The starting design is an antibody Fv modelled against the Death on curing protein (Doc toxin) from Sphingomonas, or possibly one domain of it.

Target: MKQLRWSRDARSDMSAIDAYYRPRNIPFAQRVLAQAVAAGRMLQQHPQAGQMIDDEGLRKWRVARTPYILLYRDTGTLLHIVRVMHAAQDWQSELP

Starting design: VH: QVQLVQSGAEVKKPGSSVKVSCKASGYTSDDLRINWVRQAPGQGLEWMGRVLLEEGSTDYAEKFKKRVTITADKSTSTAYMELSSLRSEDTAVYYCARLRYTRFYFGYWGQGTLVTVSS VL: EIVLTQSPDFQSVTPKEKVTITCSANSAVRRIYWYQQKPDQSPKLWVHGTSNLESGVPSRFSGSGSGTDFTLTINSLEAEDAATYYCHHARASGSTFGGGTKVEIK

Modelled complex:
């Protein structure tokens, strides 16, 4: 019964990535969208799969075959994708 | 841009209850977790609990667990903190806040709500 | 339950001198957050994740520590730094604040 939800911020992140890459590299833009959706569905079934990265239960998961990471929470009834970020920017988060 | 706006000051008698509201004005994120923190006059900060605004799930500090109820109304983007069986030592400023634990979030504090408990 | 003990409760310090505030946990914690609060104002996050200064925080501030012992330092006190400072720790199920350290200009 866990619902999968993409936050407004996460949808905006995906839109920005797509807007940048679609005119530059359509196959890459398509892969990012497809792999991010697939990752979200996997996390819906396996919410503990990602590494916890803050003190309040935020987790990260690498989007396969892309340089992107999903940031997400499991609130019990909700699998909430909070952000989509480039792995190079992962250093700037409060990772352990 | 984003603000947490609290209800106004209240004067209450011992034994009564108070319900303080906290509206997220201009906020568009649905990962908003609202914390309640109080501060008695001349004293330190005391975390009471929190709520995920979108879902209503809560965590409570053990000290307050039996007397506090924190709720959320996602349709109005408002969190509520109700403290029952008030005593004089509950006189404090009550803050709502988004506390920041990663660099991806900005924190914000409400303006505070003074609750005075006196006979 | 994590308990954070700050020391000292109060210091009156001559301008330009160093201020040191400590925060001790009753068991190891991963990291500490520092807040600044001036009279009649809401607290402001000052140091994120033990040692990362928030935007706009002067470089005279620094945070350090690990395990059970953490420190906030002001290497040359300015008048605007007079405030109360709180350490803070969070876990997935809740959080806690230290008792605070009031810093005044002598």
């Amino acid at each position: 019964m866990k619902q999968l939800r993409w936050s407004r911020d996460a949808r905006s992140d995906m839109s920005a990535i797509d807007a940048y890459y679609r005119p530059r590299n359509i196959p890459f833009a398509q892969r990012v969208l497809a792999q991010a959706v697939a990752a979200g569905r996997m996390l819906q079934q396996h919410p503990q799969a990602g590494q916890m990265i803050d003190d309040e239960g935020l987790r990260k998961w690498r989007v396969a075959r892309t340089p992107y990471i999903l940031l997400y929470r499991d609130t019990g009834t909700l699998l909430h994708i909070v952000r989509v970020m480039h792995a190079a920017q992962d250093w700037q988060s409060e990772l352990p | 841009q984003v603000q947490l706006v609290q209800s106004g000051a209240e004067v209450k008698k011992p034994g009564s209850s108070v319900k303080v509201s906290c509206k997220a004005s201009g906020y568009t994120s649905d990962d908003l977790r609202i914390n309640w923190v109080r501060q008695a006059p001349g004293q330190g900060l005391e975390w009471m609990g929190r709520v995920l605004l979108e879902e209503g799930s809560t965590d409570y500090a053990e000290k307050f667990k039996k007397r506090v109820t924190i709720t959320a109304d996602k349709s109005t983007s408002t969190a509520y903190m109700e403290l029952s069986s008030l005593r004089s030592e509950d006189t404090a400023v009550y803050y709502c806040a988004r506390l920041r634990y990663t660099r991806f979030y900005f924190g914000y504090w409400g303006q505070g709500t003074l609750v005075t408990v006196s006979s | 339950e994590i308990v954070l003990t700050q020391s000292p409760d109060f210091q009156s310090v001559t301008p330009k001198e160093k201020v040191t505030i400590t925060c001790s946990a009753n068991s190891a914690v991963r990291r500490i957050y520092w807040y600044q609060q001036k009279p009649d104002q809401s607290p402001k996050l000052w140091v994120h994740g033990t040692s990362n200064l928030e935007s706009g925080v002067p470089s005279r501030f620094s945070g350090s520590g690990s395990g059970t012992d953490f420190t906030l330092t002001i290497n040359s006190l300015e008048a605007e730094d007079a405030a109360t400072y709180y350490c803070h720790h969070a876990r997935a199920s809740g959080s806690t604040f230290g008792g605070g350290t009031k810093v005044e200009i002598k």

H: and L: mark the antibody's heavy and light chains, and unprefixed residues belong to the target. Numbering is sequential along each chain. All structures and outcomes here are computed, and none has been checked by experiment.

The Fv sits across an acidic loop and nearby strands. H:Arg33 and H:Arg50 form salt bridges with Glu56, while L:Arg31, L:Tyr33 and the backbone of L:Ala92 engage Asp55. On the strands, H:Asp31 pairs with Arg73, and H:Phe104 lies against Leu71 and Met85. Each mutant is compared with the parent sequence, meaning the best design so far.

## Mutant 1: H:Asp30Asn

H:Asp30Asn, in CDR-H1, is predicted to be harmful. The aspartate rests against Ser7, but the mutant cannot be placed reliably. Asparagine keeps the size and drops the charge, so a negative group may matter near Arg5 and Arg8.

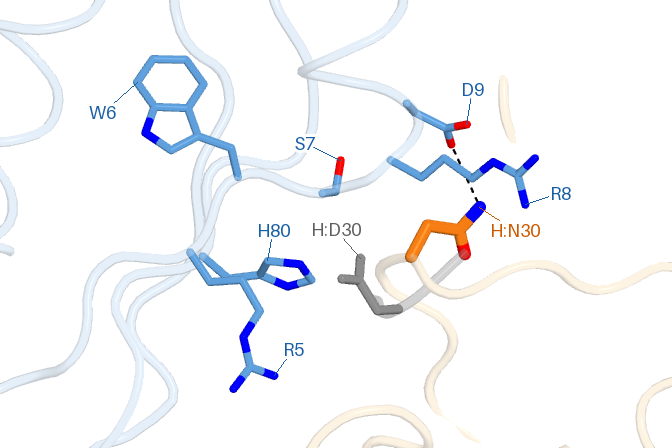
H:Asp30Asn near Arg5, Ser7 and Arg8, with the old side chain gray, the new one orange and target residues blue. Dashes in these pictures mark polar contacts in a single prediction; some don't hold up in repeat predictions, and the text doesn't count them.

## Mutant 2: H:Phe104Met

H:Phe104Met, in CDR-H3, comes out far behind in the prediction. The ring packs against Leu71 and Met85, and with methionine no convincing pose emerges. A flexible chain may be a poor substitute for a flat ring in this arrangement.

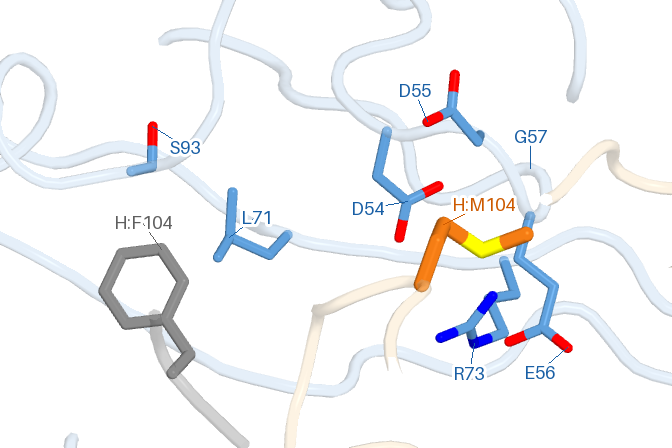
H:Phe104Met laid onto the parent's pose, near Leu71 and Arg73.

## Mutant 3: L:Ala90Gly

L:Ala90Gly, in CDR-L3, is predicted to be harmless, though no improvement, so the parent stays. Alanine only grazes Asp55, and glycine grazes Asp55 and Glu56. The methyl group apparently contributes little.

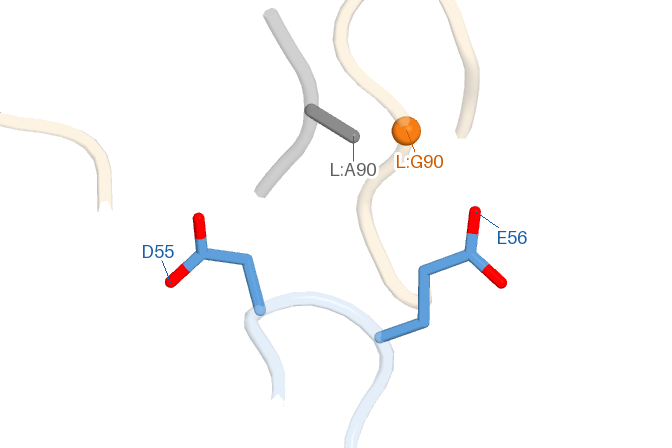
L:Ala90Gly beside Asp55 and Glu56.

## Mutant 4: H:Arg103Lys

With H:Arg103Lys, in CDR-H3, the prediction comes out level. Arginine's salt bridge to Glu94 disappears, and lysine merely brushes Met85 and Gln89 through Trp91. That bridge looks dispensable.

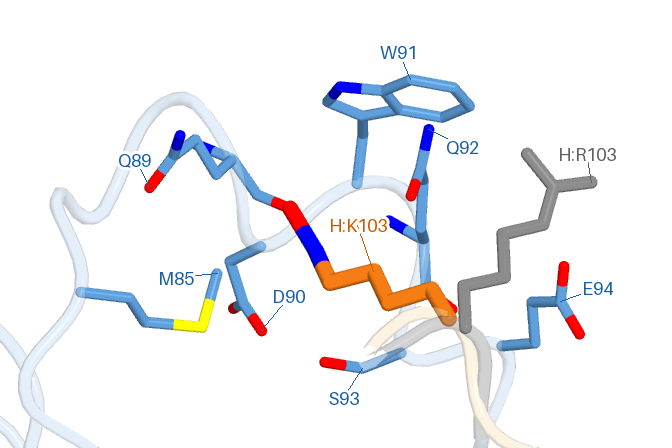
H:Arg103Lys near Met85, Trp91 and Glu94.

## Mutant 5: H:Asn35Tyr and H:Arg50Gly

Together, H:Asn35Tyr in CDR-H1 and H:Arg50Gly in CDR-H2 are predicted to be very harmful. Asparagine skims Glu56 and arginine forms a salt bridge with it, whereas the mutant has no dependable pose. Losing the charge partner is a plausible cause, but the bulky tyrosine could also be responsible.

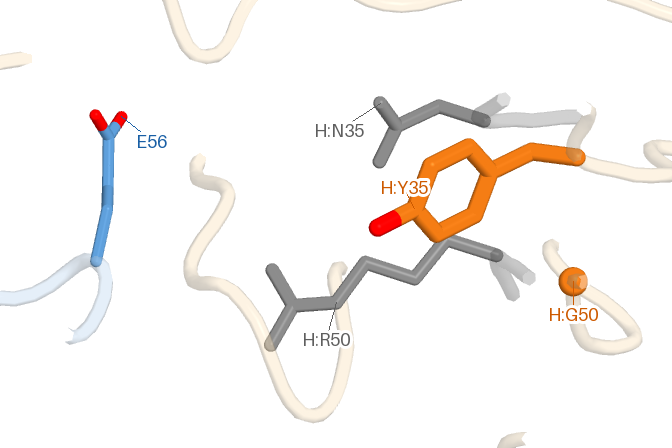
H:Asn35Tyr and H:Arg50Gly around Glu56.

## Mutant 6: H:Arg103Leu

H:Arg103Leu comes out even with the parent in the prediction. Leucine trades the Glu94 salt bridge for nonpolar contact with Met85, and H:Arg100 gains bridges to Asp54 and Glu56. These may offset the loss, but the mutation is not kept.

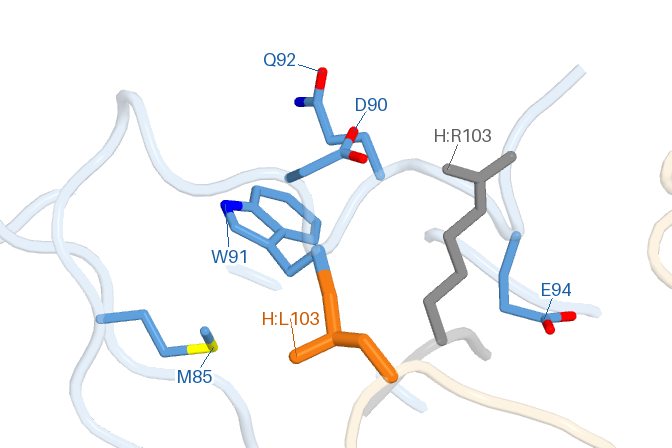
H:Arg103Leu near Met85 and Glu94.

## Mutant 7: H:Asp30Leu and H:Arg33Tyr

The CDR-H1 pair H:Asp30Leu and H:Arg33Tyr falls far behind in the prediction. In the parent, the aspartate contacts Ser7, and the arginine holds Glu56 by a salt bridge and a backbone hydrogen bond. The mutant's placement is uncertain, and with two charges removed at once, the blame cannot be divided.

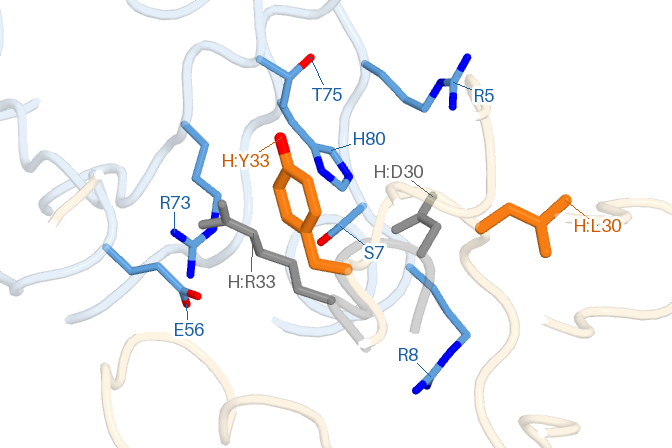
H:Asp30Leu and H:Arg33Tyr laid onto the parent's pose, near Ser7, Glu56 and Arg73.

## Mutant 8: H:Phe104Val

H:Phe104Val is predicted to be harmless, without displacing the parent. The Fv adopts a different pose, with valine against Glu56 and Arg73 instead of Leu71 and Met85. Phenylalanine is therefore not essential, although valine does not take over its job. The contacts don't explain why valine fares better than methionine.

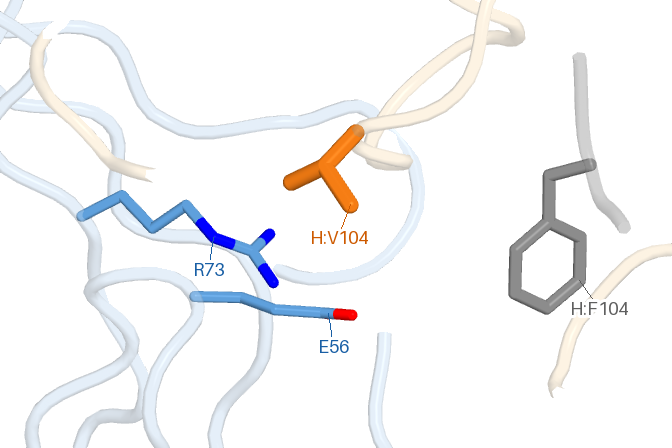
H:Phe104Val near Glu56 and Arg73, with the parent laid onto the new pose.

## Mutant 9: L:Tyr33His and L:Arg91Lys

Combining L:Tyr33His in CDR-L1 with L:Arg91Lys in CDR-L3 is predicted to be strongly harmful. Tyrosine hydrogen-bonds to Asp55, while arginine only skirts Asp55 and Glu56. The mutant gives no trustworthy pose. The shorter histidine may fail to reach Asp55, but neither mutation is tested alone.

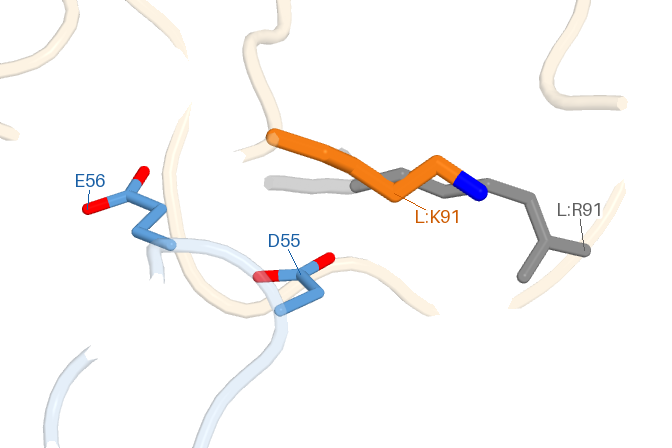
L:Arg91Lys beside Asp55 and Glu56.

## Mutant 10: H:Arg103Pro

H:Arg103Pro is predicted to make no real difference and is not kept. Proline gives up the Glu94 bridge and leans on Trp91. Meanwhile, L:Arg30 gains contact with Asp54 and a backbone hydrogen bond involving Asp55, and L:Arg31 bonds to the Ile53 backbone. Position H:103 seems to accept very different chemistries.

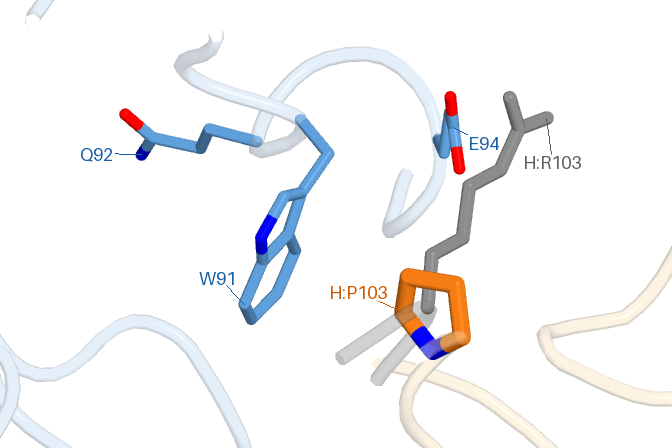
H:Arg103Pro near Trp91, Gln92 and Glu94.

## Mutant 11: H:Arg33Tyr and L:Arg30Phe

Pairing H:Arg33Tyr with L:Arg30Phe, in CDR-L1, puts the mutant behind in the prediction. The heavy-chain arginine grips Glu56, and the light-chain one lightly touches Asp54, Asp55 and Pro96. No pose is well supported afterward. Both mutations remove positive charge facing the acidic loop, so either could contribute.

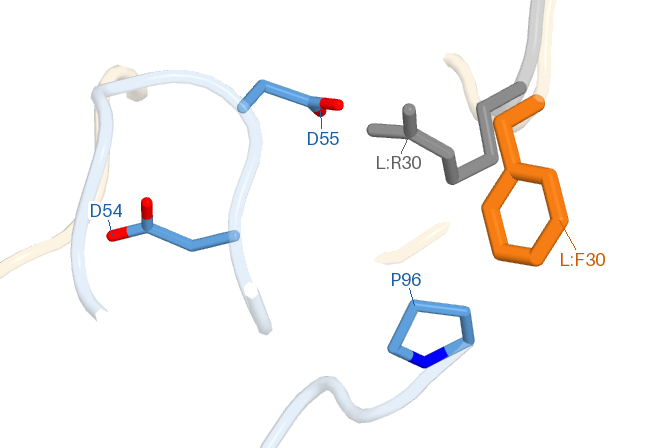
L:Arg30Phe laid onto the parent's pose, near Asp54, Asp55 and Pro96.

## Mutant 12: H:Ser29Arg

In CDR-H1, H:Ser29Arg is predicted to be harmful. Serine just reaches Arg8 and Asp9, and the arginine mutant has no reliable placement. A long, positive side chain may be unwelcome so near Arg8.

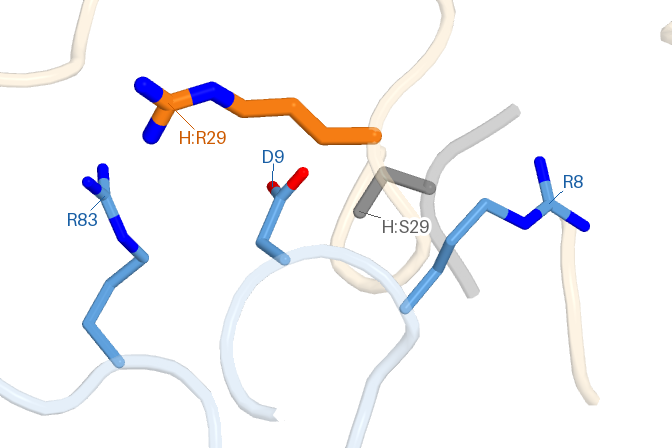
H:Ser29Arg near Arg8, Asp9 and Arg83.

## Mutant 13: H:Glu55Asp

H:Glu55Asp, in CDR-H2, comes out ahead in the prediction and becomes the parent sequence. Glutamate only brushes Thr75, Thr77 and Leu78, whereas aspartate hydrogen-bonds to Thr75 and packs against it and Leu78. With the charge unchanged, the shorter reach probably fits better. H:Glu54 also gains contact with His80, and H:Tyr101 with Asp54 and Asp55.

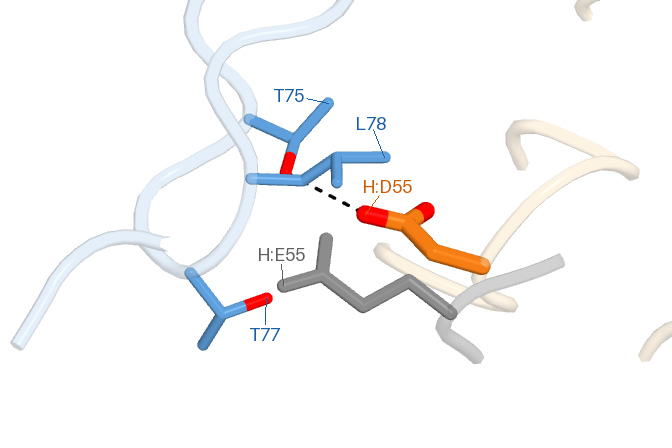
H:Glu55Asp beside Thr75, Thr77 and Leu78.

## Mutant 14: H:Arg33Tyr

On its own, H:Arg33Tyr is predicted to be very harmful. In this parent, arginine hydrogen-bonds to the Glu56 backbone and lies against Arg73 despite their like charges. Tyrosine leaves the pose unresolved. Any relief from repulsion apparently fails to make up for losing the hold on the loop.

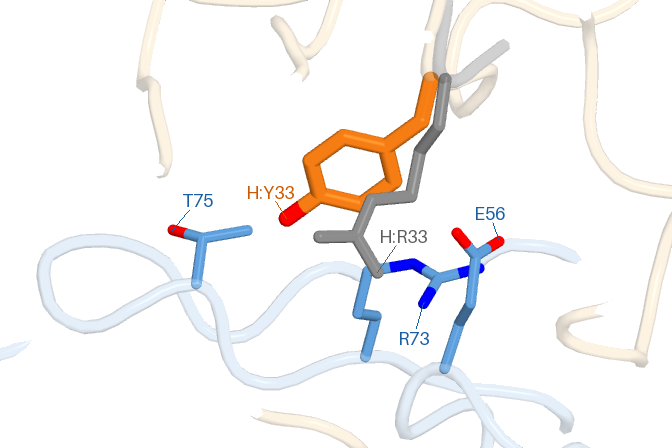
H:Arg33Tyr laid onto the parent's pose, near Glu56, Arg73 and Thr75.

## Mutant 15: H:Ser29Asp

H:Ser29Asp is predicted to be helpful and joins H:Glu55Asp in the parent sequence. Serine grazes Asp9, and aspartate grazes both Arg8 and Asp9. Elsewhere, L:Arg31 gains Pro96 and H:Arg103 loses Gln92. These contacts explain little, but a general attraction toward Arg8 would fit the opposite result with arginine here.

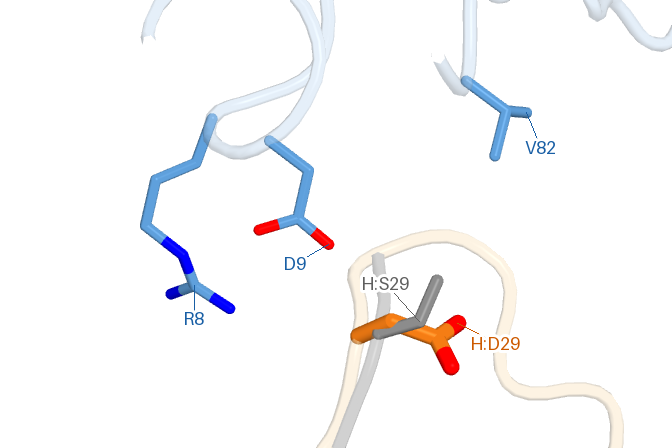
H:Ser29Asp near Arg8, Asp9 and Val82.

## Mutant 16: H:Arg33Tyr

In the updated parent, H:Arg33Tyr comes out far behind in the prediction. Tyrosine keeps the contact with Arg73 but loses arginine's salt bridge and backbone hydrogen bond to Glu56. The pose shifts, H:Tyr101 and H:Thr102 leave Asp54, and L:Tyr33 loses its bond to Asp55. This suggests that the arginine positions both chains on the acidic loop.

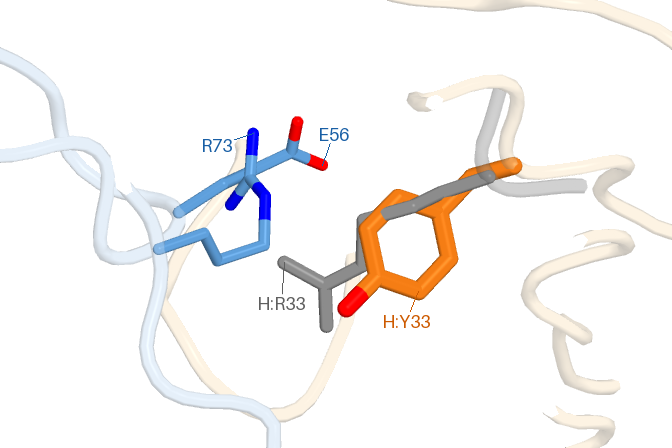
H:Arg33Tyr beside Glu56 and Arg73.

## Mutant 17: H:Leu52Tyr and H:Arg100Val

H:Leu52Tyr in CDR-H2 and H:Arg100Val in CDR-H3 together come out ahead in the prediction, and both are kept. Leucine contacts Thr75, while tyrosine spans Arg73 and Thr75 and hydrogen-bonds to His80, as its ring and hydroxyl allow. Valine packs against Glu56, replacing an arginine with no consistent contact.

H:Asp30 also gains a hydrogen bond to the Asp9 backbone, at the price of bringing like charges close, and L:Arg31 loses Pro96. Neither mutation can be credited separately.

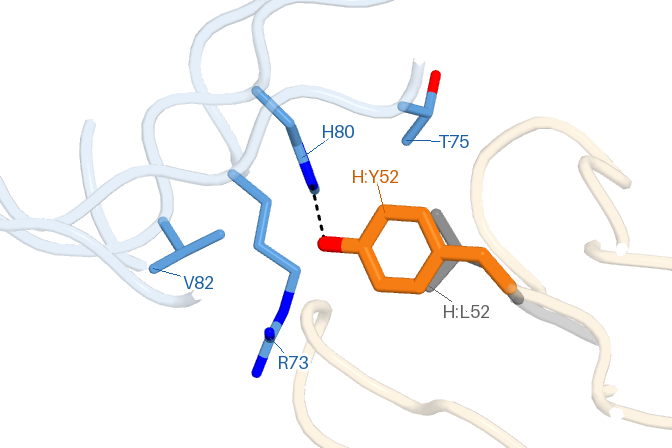
H:Leu52Tyr among Arg73, Thr75, His80 and Val82.

## The resulting design

The best design carries H:Ser29Asp, H:Leu52Tyr, H:Glu55Asp and H:Arg100Val. It comes out far ahead of the start in the prediction, with a confidently modelled interface.

Final design: VH: QVQLVQSGAEVKKPGSSVKVSCKASGYTDDDLRINWVRQAPGQGLEWMGRVYLEDGSTDYAEKFKKRVTITADKSTSTAYMELSSLRSEDTAVYYCARLVYTRFYFGYWGQGTLVTVSS VL: EIVLTQSPDFQSVTPKEKVTITCSANSAVRRIYWYQQKPDQSPKLWVHGTSNLESGVPSRFSGSGSGTDFTLTINSLEAEDAATYYCHHARASGSTFGGGTKVEIK

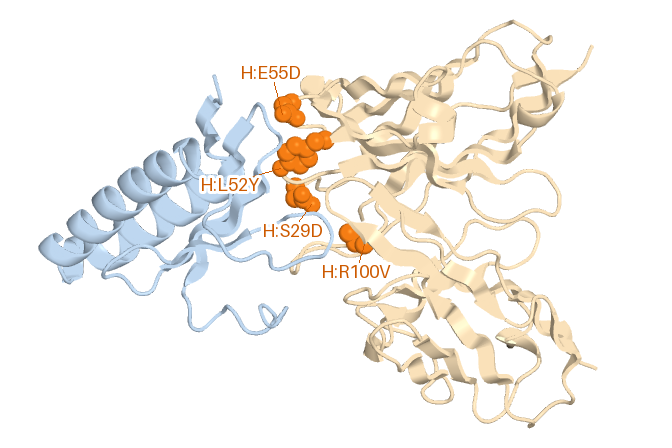
The final complex, with the target pale blue, the binder pale orange and side chains that differ from the start as orange spheres.

## What this target wants

At the acidic loop, the predictions favor positive charges and hydrogen-bond donors: H:Arg33 and H:Arg50 for Glu56, and L:Arg31 and L:Tyr33 for Asp55. The evidence is strongest for H:Arg33, since the others are changed only in pairs or not at all.

Toward the target's basic residues, they favor acidic side chains, with aspartates at H:29 and H:30 near Arg8, H:Asp31 paired with Arg73, and H:Glu54 with Arg5, although those two pairs are untested. A short acid at H:55 suits Thr75 and Leu78. H:Tyr52 against Arg73 and His80 is favored together with H:Val100 against Glu56. H:Phe104 covers Leu71 and Met85 in this pose, while H:103 and L:90 tolerate the substitutions tried.

The predictions argue against arginine at H:29, neutralizing H:Asp30, methionine at H:104 and, most consistently, trading H:Arg33 for tyrosine.